How do you hold on to a helical surface where greasy side chains are interleaved with charged and polar ones, and a neighboring loop exposes its backbone? A binder has to cover the hydrocarbon while giving each polar group it buries something in place of water. That is the problem posed by our target, an XRE family transcriptional regulator from Skermanella.

Here is the target sequence: MKTRSFRIDKRYYAYLRLVSDIKHALTQALAEEHAERGLTMADMARVLDVDRSHISRKLSGETNMTLETLADLAYALGRPVRVSLPPRDVESRQSGE

And here is the starting design, a minibinder of 65 residues: GVEELLKLFKSIVDEVGDEKAEKIFEKAKKSVKKIDDEDIKIAIIWRYIYRLIVFIYELEDKENN

Predicted complex (target, then binder):
């Protein structure tokens, strides 16, 4: 007999979606700054006074990062972070009472 | 390296065997062609790997519901 925990799966999916969105935003900004003004991970490391490998790990396979790390990376990119939590679909809210 | 990471990515895409996974991989290859910095290429590839991981989870969730 198989047992499923749908609520736990939904929470993990939400986490993975956030990780994916953060990685996308950071790498897109980096690619844009590189194209526009030649920014490199070495430049970001210099701004933050850390090793280049520190930057590369955060922007590669490492899953979780702190809010401080996110803020530092955005600062080194010269990009502000804006966060929003939009409402879910109105139909779903009325039905999901 | 880039080449080794793309080979790993491709092997996962082939195992999934889904058109959307193939499109994600093709977008990753296209995105890194216009970049001349190896560190940035690796970061871009990982961004697309995370996109693939999310897609795999979506497929598994559907099959288990």
């Amino acid at each position: 007999m198989k047992t499923r925990s749908f609520r736990i799966d939904k929470r993990y999916y939400a986490y993975l979606r956030l990780v994916s969105d953060i990685k996308h935003a950071l790498t897109q900004a980096l690619a844009e700054e590189h194209a526009e003004r030649g920014l490199t991970m070495a430049d970001m490391a210099r701004v933050l006074d850390v090793d280049r490998s520190h930057i590369s790990r955060k922007l590669s396979g490492e899953t979780n990062m702190t809010l401080e790390t996110l803020a530092d990376l955005a600062y080194a990119l010269g990009r502000p972070v804006r966060v929003s939590l939009p409402p879910r679909d109105v139909e779903s809210r009325q039905s999901g009472e | 390296g880039v080449e080794e990471l793309l080979k790993l990515f491709k092997s996962i895409v082939d195992e999934v065997g889904d058109e959307k996974a193939e499109k994600i991989f093709e977008k990753a290859k296209k995105s890194v062609k216009k970049i001349d910095d190896e560190d940035i290429k690796i970061a871009i590839i990982w961004r697309y790997i995370y996109r693939l991981i999310v897609f795999i989870y979506e497929l598994e969730d559907k099959e288990n519901n």

Every structure and outcome I describe is a model's prediction, not an experimental result.

The binder lays its third helix along the site. Near one end, its D36, D39 and I40 meet the target around L30, H34, M41 and R52. In the middle, its W46 and Y50 reach the target loop running from S60 to T63, and farther along, its V54, Y57 and E58 gather around target Y13. Each mutant is made from the best design so far, which I call the incumbent, and is compared with it.

We begin with D36E and I40Y. Binder D36, in a loop, hydrogen-bonds to target H34, while I40, on helix 3, rests against target L30 and H34. So, this mutant versus the incumbent: it is predicted to bind far more weakly. The model finds no reliable placement for it, so there are no new contacts to read. Both side chains grow, and crowding near H34 is one possible reason.

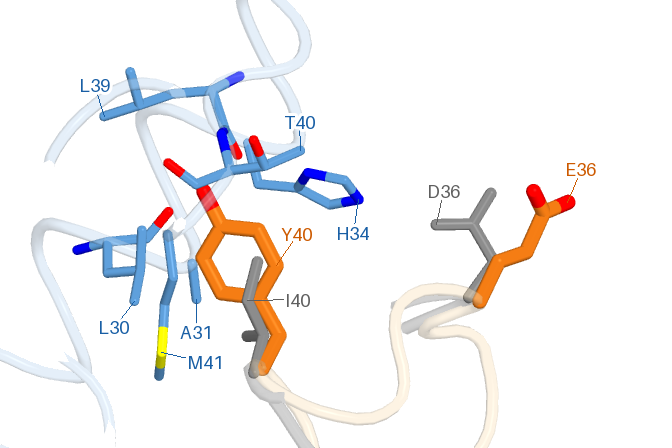
Binder edits D36E and I40Y are laid onto the earlier pose near target L30, H34 and M41, with old side chains gray, new ones orange and target residues blue. The close-ups each come from a single predicted structure, whose polar contacts are dashed; a bond that most other predictions lack is treated as absent in the text.

Next come I44F and Y57H, both on helix 3. I44 only grazes target T27, whereas Y57 lies against target Y12, Y13 and L16. Following these edits, predicted binding is greatly reduced, and the pose becomes uncertain. Histidine may be too polar for that patch, or phenylalanine too bulky near T27; we cannot separate the two.

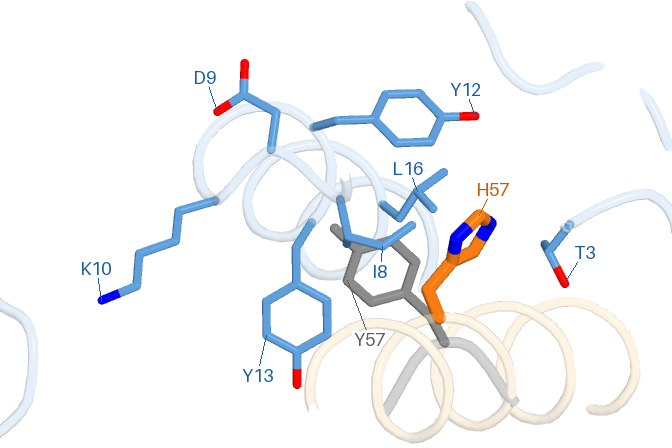
Binder edit Y57H is shown with target Y12, Y13 and L16.

Now take I40S and Y50F. I40 covers target L30 and H34. Y50 nestles against target V19, S20, K23 and G61, hydrogen-bonding to T63 and to the backbone of G61 and T63. When this pair is modeled, the complex is strongly destabilized. No trustworthy pose emerges. Serine gives up hydrophobic surface and phenylalanine lacks the tyrosine hydroxyl, so either loss could be responsible.

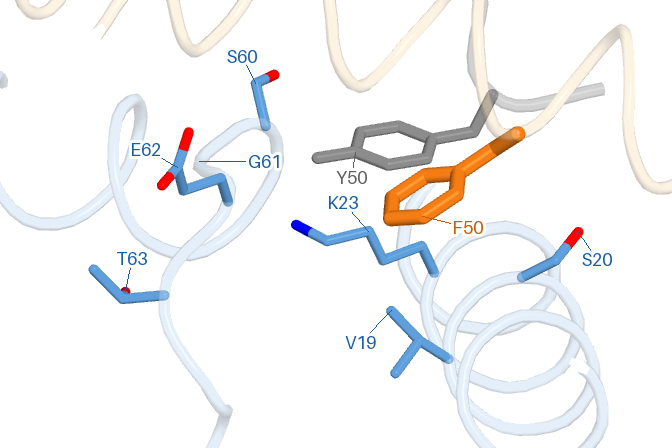
Binder edit Y50F appears among target V19, S20, K23, G61 and T63.

What about A43V with D61N? On helix 3, A43 touches target L59, and D61 has no lasting partner. Modeling suggests that the binder loses a great deal of affinity. The valine reaches target T27 and M41 as well as L59, N61 brushes target I8, and binder R47 comes away from T27. Perhaps the branched side chain wedges the surfaces apart, although it is not tested alone. Touching more residues need not mean fitting better.

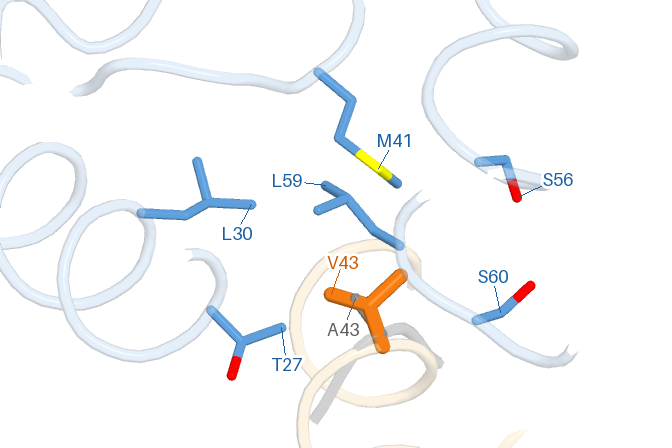
Binder edit A43V is shown beside target T27, M41 and L59.

The next mutant carries D39F and N65V. D39, early in helix 3, leans on target M41 and forms a salt bridge with target R52; N65, at the binder's tip, makes no regular contact. The computed verdict: strongly destabilizing for binding. The model cannot settle on a pose. I suspect the phenylalanine, since it sits at the interface, but that does not tell us whether shape or charge is at issue.

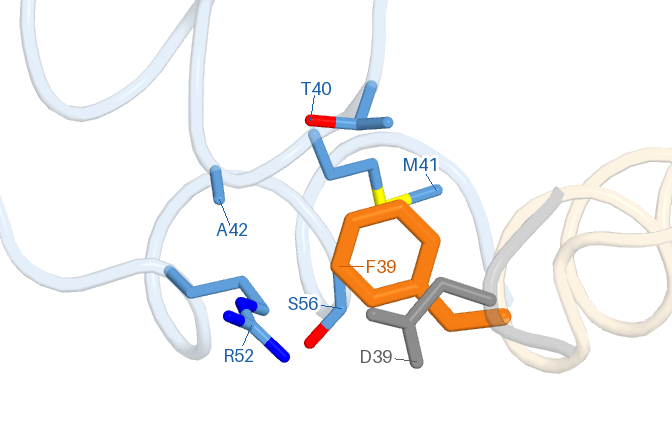
Binder edit D39F is laid onto the earlier pose near target M41 and R52.

Consider I42T and W46H, on the side of helix 3 facing the target loop. I42 skims target S60, and W46 covers S60 and G61. Checked in silico, this looks like a downgrade. T42 still skims S60, but H46 no longer reaches G61. Binder Y50 picks up target L16 while losing its bond to the G61 backbone, and binder A43 and R47 lose target L59 and T27, respectively. The broad indole may help seat this whole stretch.

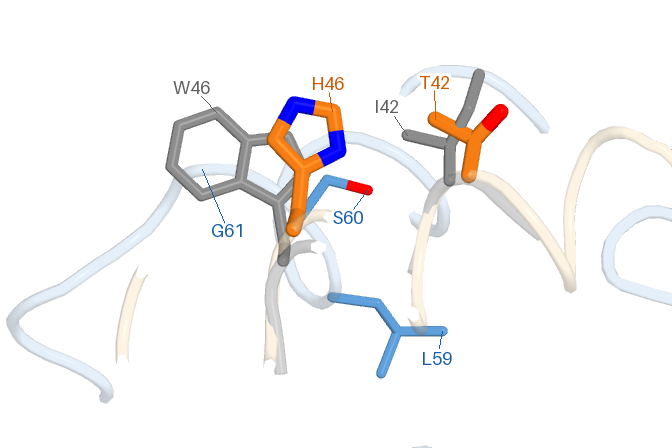
Binder edits W46H and I42T are drawn with target L59, S60 and G61.

We turn to R47S and V54L, also on helix 3. R47 hydrogen-bonds to target H24 and lies across H24 and T27; V54 sits against target Y13, L16 and R17. So, mutant versus incumbent: they are predicted to bind about equally, and we keep the starting design. S47 retains T27, and L54 adds target S20. Meanwhile binder Y48 meets H24, and binder R51 gains a hydrogen bond to S20 and a salt bridge to target D21. These gains may offset whatever the arginine supplies.

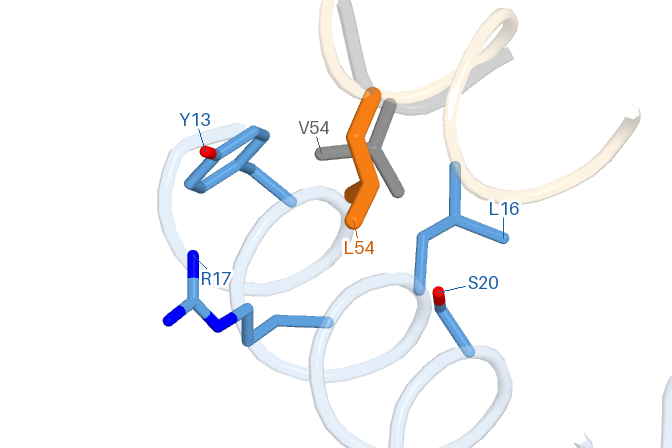
Binder edit V54L appears with target Y13, L16, R17 and S20.

Then we have R47Y with N64E. R47 again starts on target H24 and T27, while N64, at the end of helix 3, just reaches target R4. Following these edits, modeled binding is reduced. Y47 keeps a hydrogen bond to H24 but leaves T27, and E64 forms a salt bridge with target R7. Binder Y50 also loses a hydrogen bond to target T63, so a ring at 47 may disturb its neighbor a turn away.

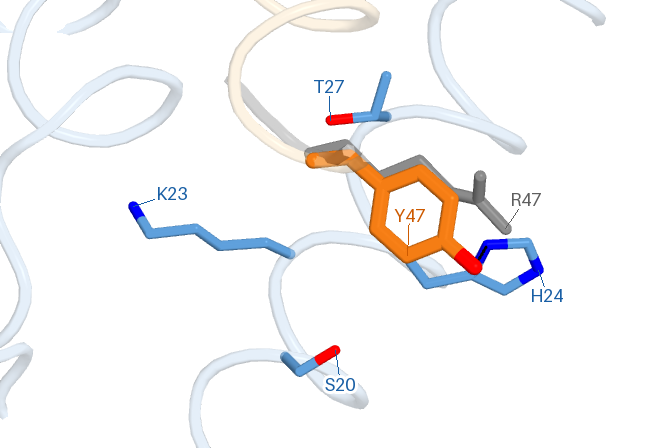
Binder edit R47Y is shown near target K23, H24 and T27.

Now Y50F is paired with V54K. Y50 links the target helix around S20 to the loop at G61 and T63, and V54 contacts target Y13, L16 and R17. When these edits are modeled, the complex is severely destabilized, with no dependable pose. The missing hydroxyl is again a suspect, but so is a positive charge placed beside L16 and R17.

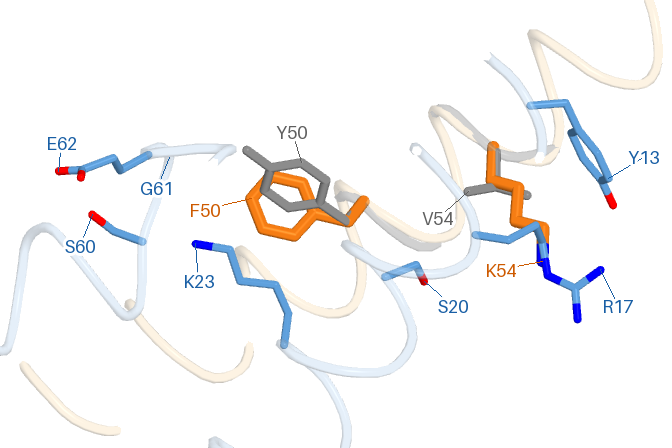
Binder edits Y50F and V54K are laid onto the earlier pose by target Y13, R17, K23 and G61.

Our next edits are E60K and D61M, late in helix 3, where neither original residue holds a steady contact. Modeling suggests that the binder gains affinity, and this mutant becomes the incumbent. K60 now rests on target I8, and M61 on target I8 and Y13. Both new side chains offer more hydrocarbon, which plausibly extends the hydrophobic interface, though removing negative charge could also contribute.

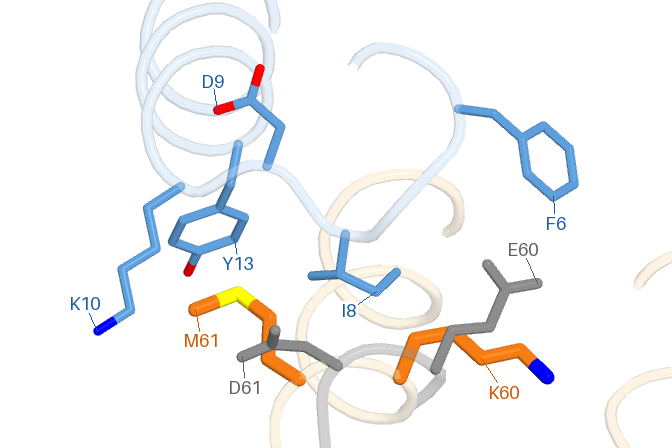
Binder edits E60K and D61M are drawn with target I8, K10 and Y13.

On that background come I40A and I44M. I40 contacts target L30 and H34, and I44 now sits against target T27. The predicted verdict: heavily destabilizing. A40 merely grazes target M41, and M44 only brushes T27 and A31. Binder D37 finds target R52 and binder D39 finds target S56, but hydrogen bonds from binder D36 to H34 and from binder Y50 to target T63 disappear. A likely reading is that the helix shifts without the isoleucines' support.

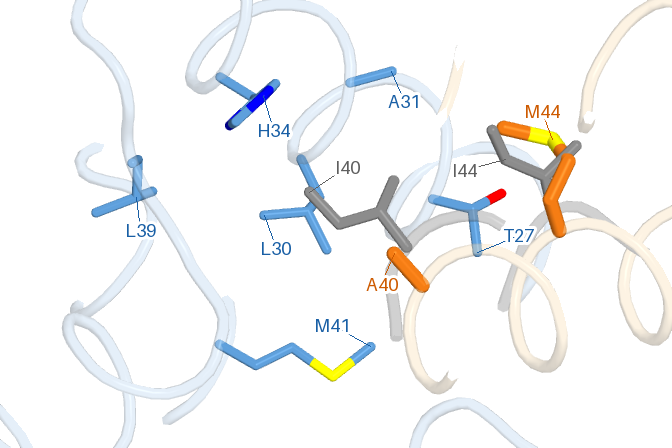
Binder edits I40A and I44M appear beside target T27, L30, A31 and H34.

Here is D39F with E58S. D39 touches target M41 and pairs with target R52, while E58, late in helix 3, lies against target Y13 and hydrogen-bonds to it. Checked in silico, it looks like a major downgrade. There is no credible pose to explain why. Both mutants containing F39 fare badly, though each carries a second edit.

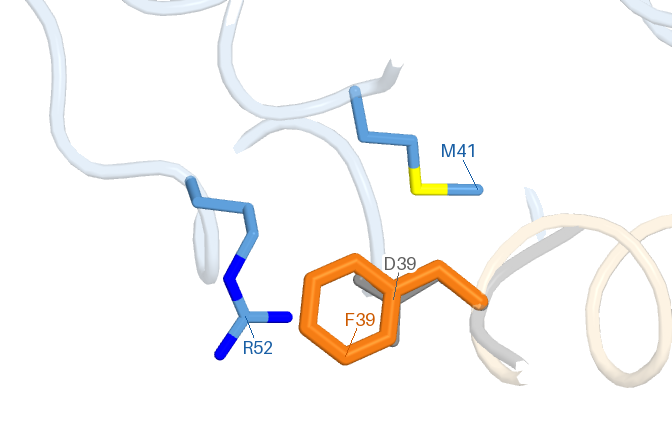
Binder edit D39F is superimposed on the earlier pose beside target M41 and R52.

Take R51E and Y57L. R51, in the middle of helix 3, lightly touches target S20, and Y57 covers target Y12, Y13 and L16. So, against the incumbent, this mutant is predicted to bind more tightly, and both edits carry forward. E51 and L57 keep the same partners, so the contacts do not explain the gain. Leucine may fit the hydrophobic patch more comfortably, or glutamate may suit the target's nearby basic residues.

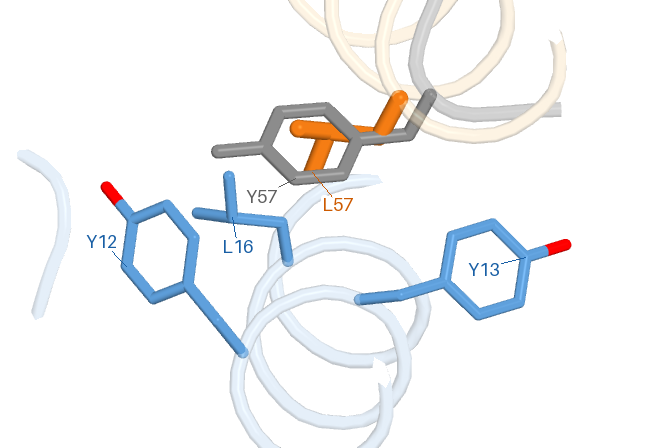
Binder edit Y57L is shown against target Y12, Y13 and L16.

Next are R47Q and M61Y. R47 contacts target H24 and T27, with a hydrogen bond to the histidine, and M61 rests on target Y13. Following these edits, predicted binding is reduced. Q47 preserves the arginine's contacts, whereas Y61 leaves Y13 to touch and hydrogen-bond with target K10. Losing methionine's contact with the aromatic ring may be the cost, although the glutamine could share the blame.

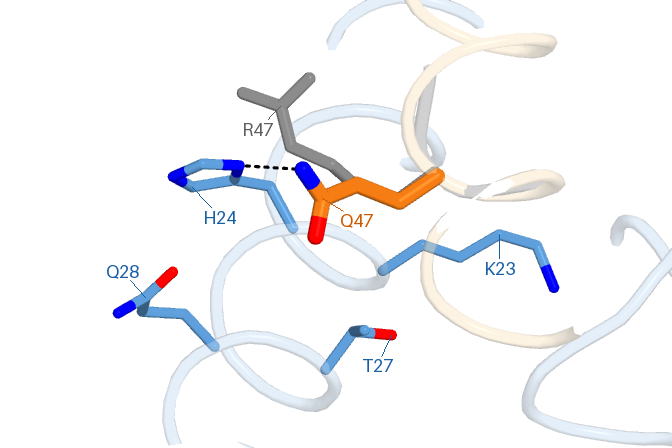
Binder edit R47Q is drawn with target K23, H24, T27 and Q28.

Now consider K27R with R47A. K27, on binder helix 2, has no persistent contact, and R47 holds its place on target H24 and T27. When the pair is modeled, the complex is stabilized, giving us a new incumbent. R27 still has no steady partner. A47 tucks against target K23 and H24 and hydrogen-bonds to H24 through its backbone. Binder Y48 and E51 also engage H24, by packing and hydrogen bonding respectively, while binder I44 lets go of T27. A small residue seems to let its neighbors close around the histidine, though an indirect effect of K27R remains possible.

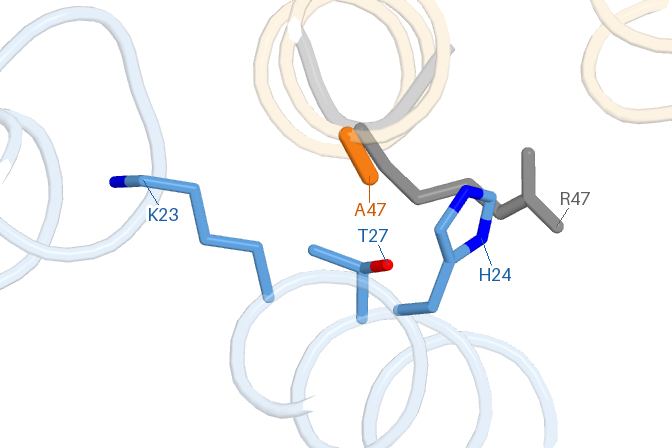
Binder edit R47A appears with target K23, H24 and T27.

What happens with D39W and E58M? D39 meets target M41 and forms its salt bridge with R52, and E58 hydrogen-bonds to target Y13. Modeling suggests that the binder roughly retains its affinity, so the incumbent stays. W39 spreads over target M41, R52 and S56, and M58 keeps touching Y13. Packing may substitute for the lost polar interactions. In this background, at least, a large ring can be accommodated at 39.

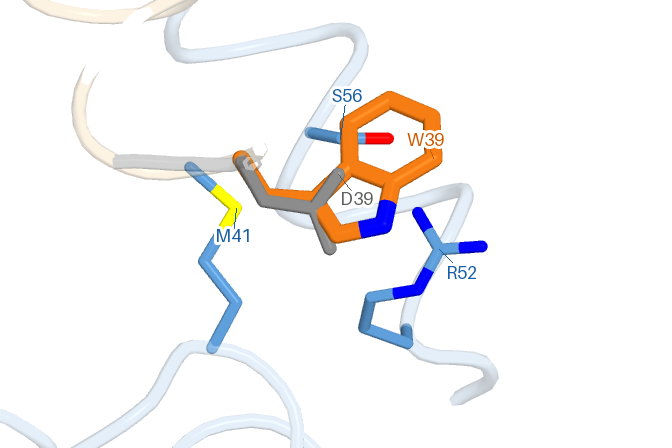
Binder edit D39W is shown near target M41, R52 and S56.

The same positions now receive D39E and E58Q, starting from the same contacts with target M41, R52 and Y13. The computed verdict: about neutral, and neither edit is kept. E39 maintains the salt bridge and lies against M41 and R52, while Q58 touches Y13 without the hydrogen bond. That bond appears to contribute little.

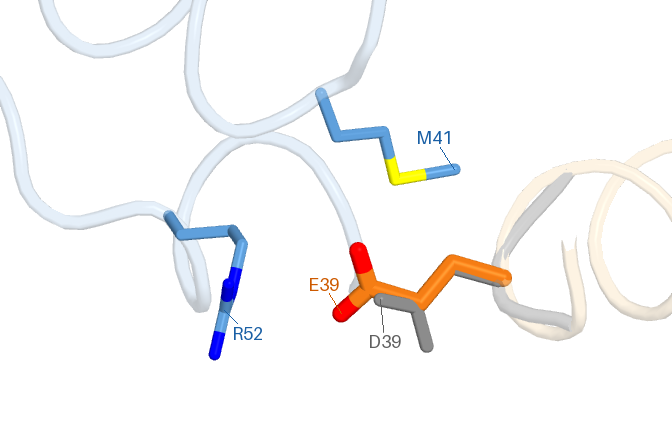
Binder edit D39E is drawn beside target M41 and R52.

Then come D39A and K60H. D39 has its usual target partners, M41 and R52, and K60 by now only skims target I8. Checked in silico, this looks like a wash, and the incumbent stands. A39 keeps M41 without a salt bridge, and H60 has no regular contact. Neither charge seems essential here.

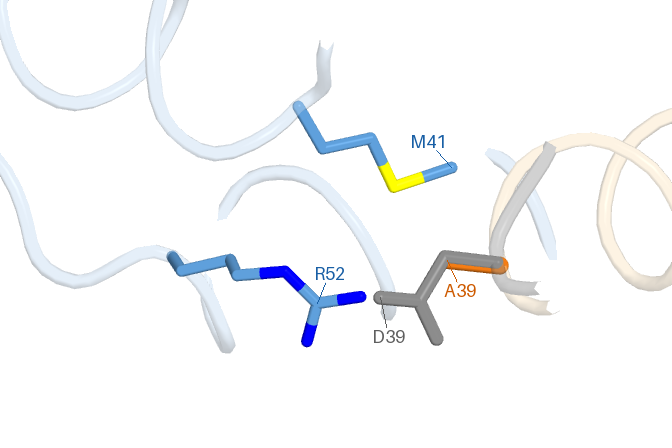
Binder edit D39A appears next to target M41 and R52.

Consider W46L and Y50E. W46 covers target S60 and G61; Y50 touches target V19, S20, K23 and T63 and hydrogen-bonds to the loop. So, mutant versus incumbent: the mutant is predicted to bind much more weakly. L46 reaches only S60, and E50 only K23, with which it forms a salt bridge. Binder A43 also loses target L59, and binder L57 loses target Y13. An ion pair apparently cannot replace the aromatic surfaces and the bonds to the loop.

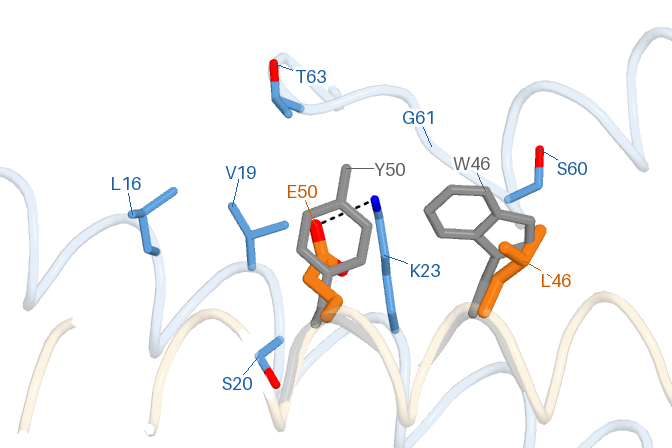
Binder edits Y50E and W46L are shown with target V19, K23, S60, G61 and T63.

The best design overall therefore carries K27R, R47A, R51E, Y57L, E60K and D61M. It is predicted to bind far better than the start, and its modeled interface is confident.

Here is its sequence: GVEELLKLFKSIVDEVGDEKAEKIFERAKKSVKKIDDEDIKIAIIWAYIYELIVFILELKMKENN

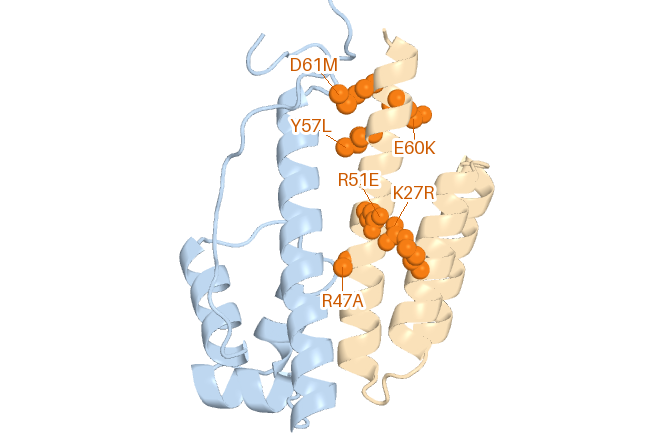
The whole final complex has the target in pale blue, the binder in pale orange and the side chains that differ from the start as orange spheres.

So what does this target want? Because the edits come in pairs, each assignment is an inference. At the center, the predictions favor binder Y50, whose ring lies on the target helix while it hydrogen-bonds to G61 and T63, and a broad aromatic at binder 46 over target S60 and G61. They favor isoleucine at 40 against target L30 and H34, alongside binder D36, and small residues at 43 and 47, the latter leaving room for binder Y48 and E51 to engage target H24. Around target Y13, they favor nonaromatic hydrophobic side chains, as in binder V54, L57 and M61.

Binder positions 39, 58 and 60 look more forgiving, although both mutants with phenylalanine at 39 fare poorly. Beyond that, the predictions argue against stripping the hydroxyl or ring from 50, shrinking 46, replacing the isoleucine at 40 with something tiny or aromatic, crowding 43 or 47, and putting charged or strongly polar groups at 54 and 57.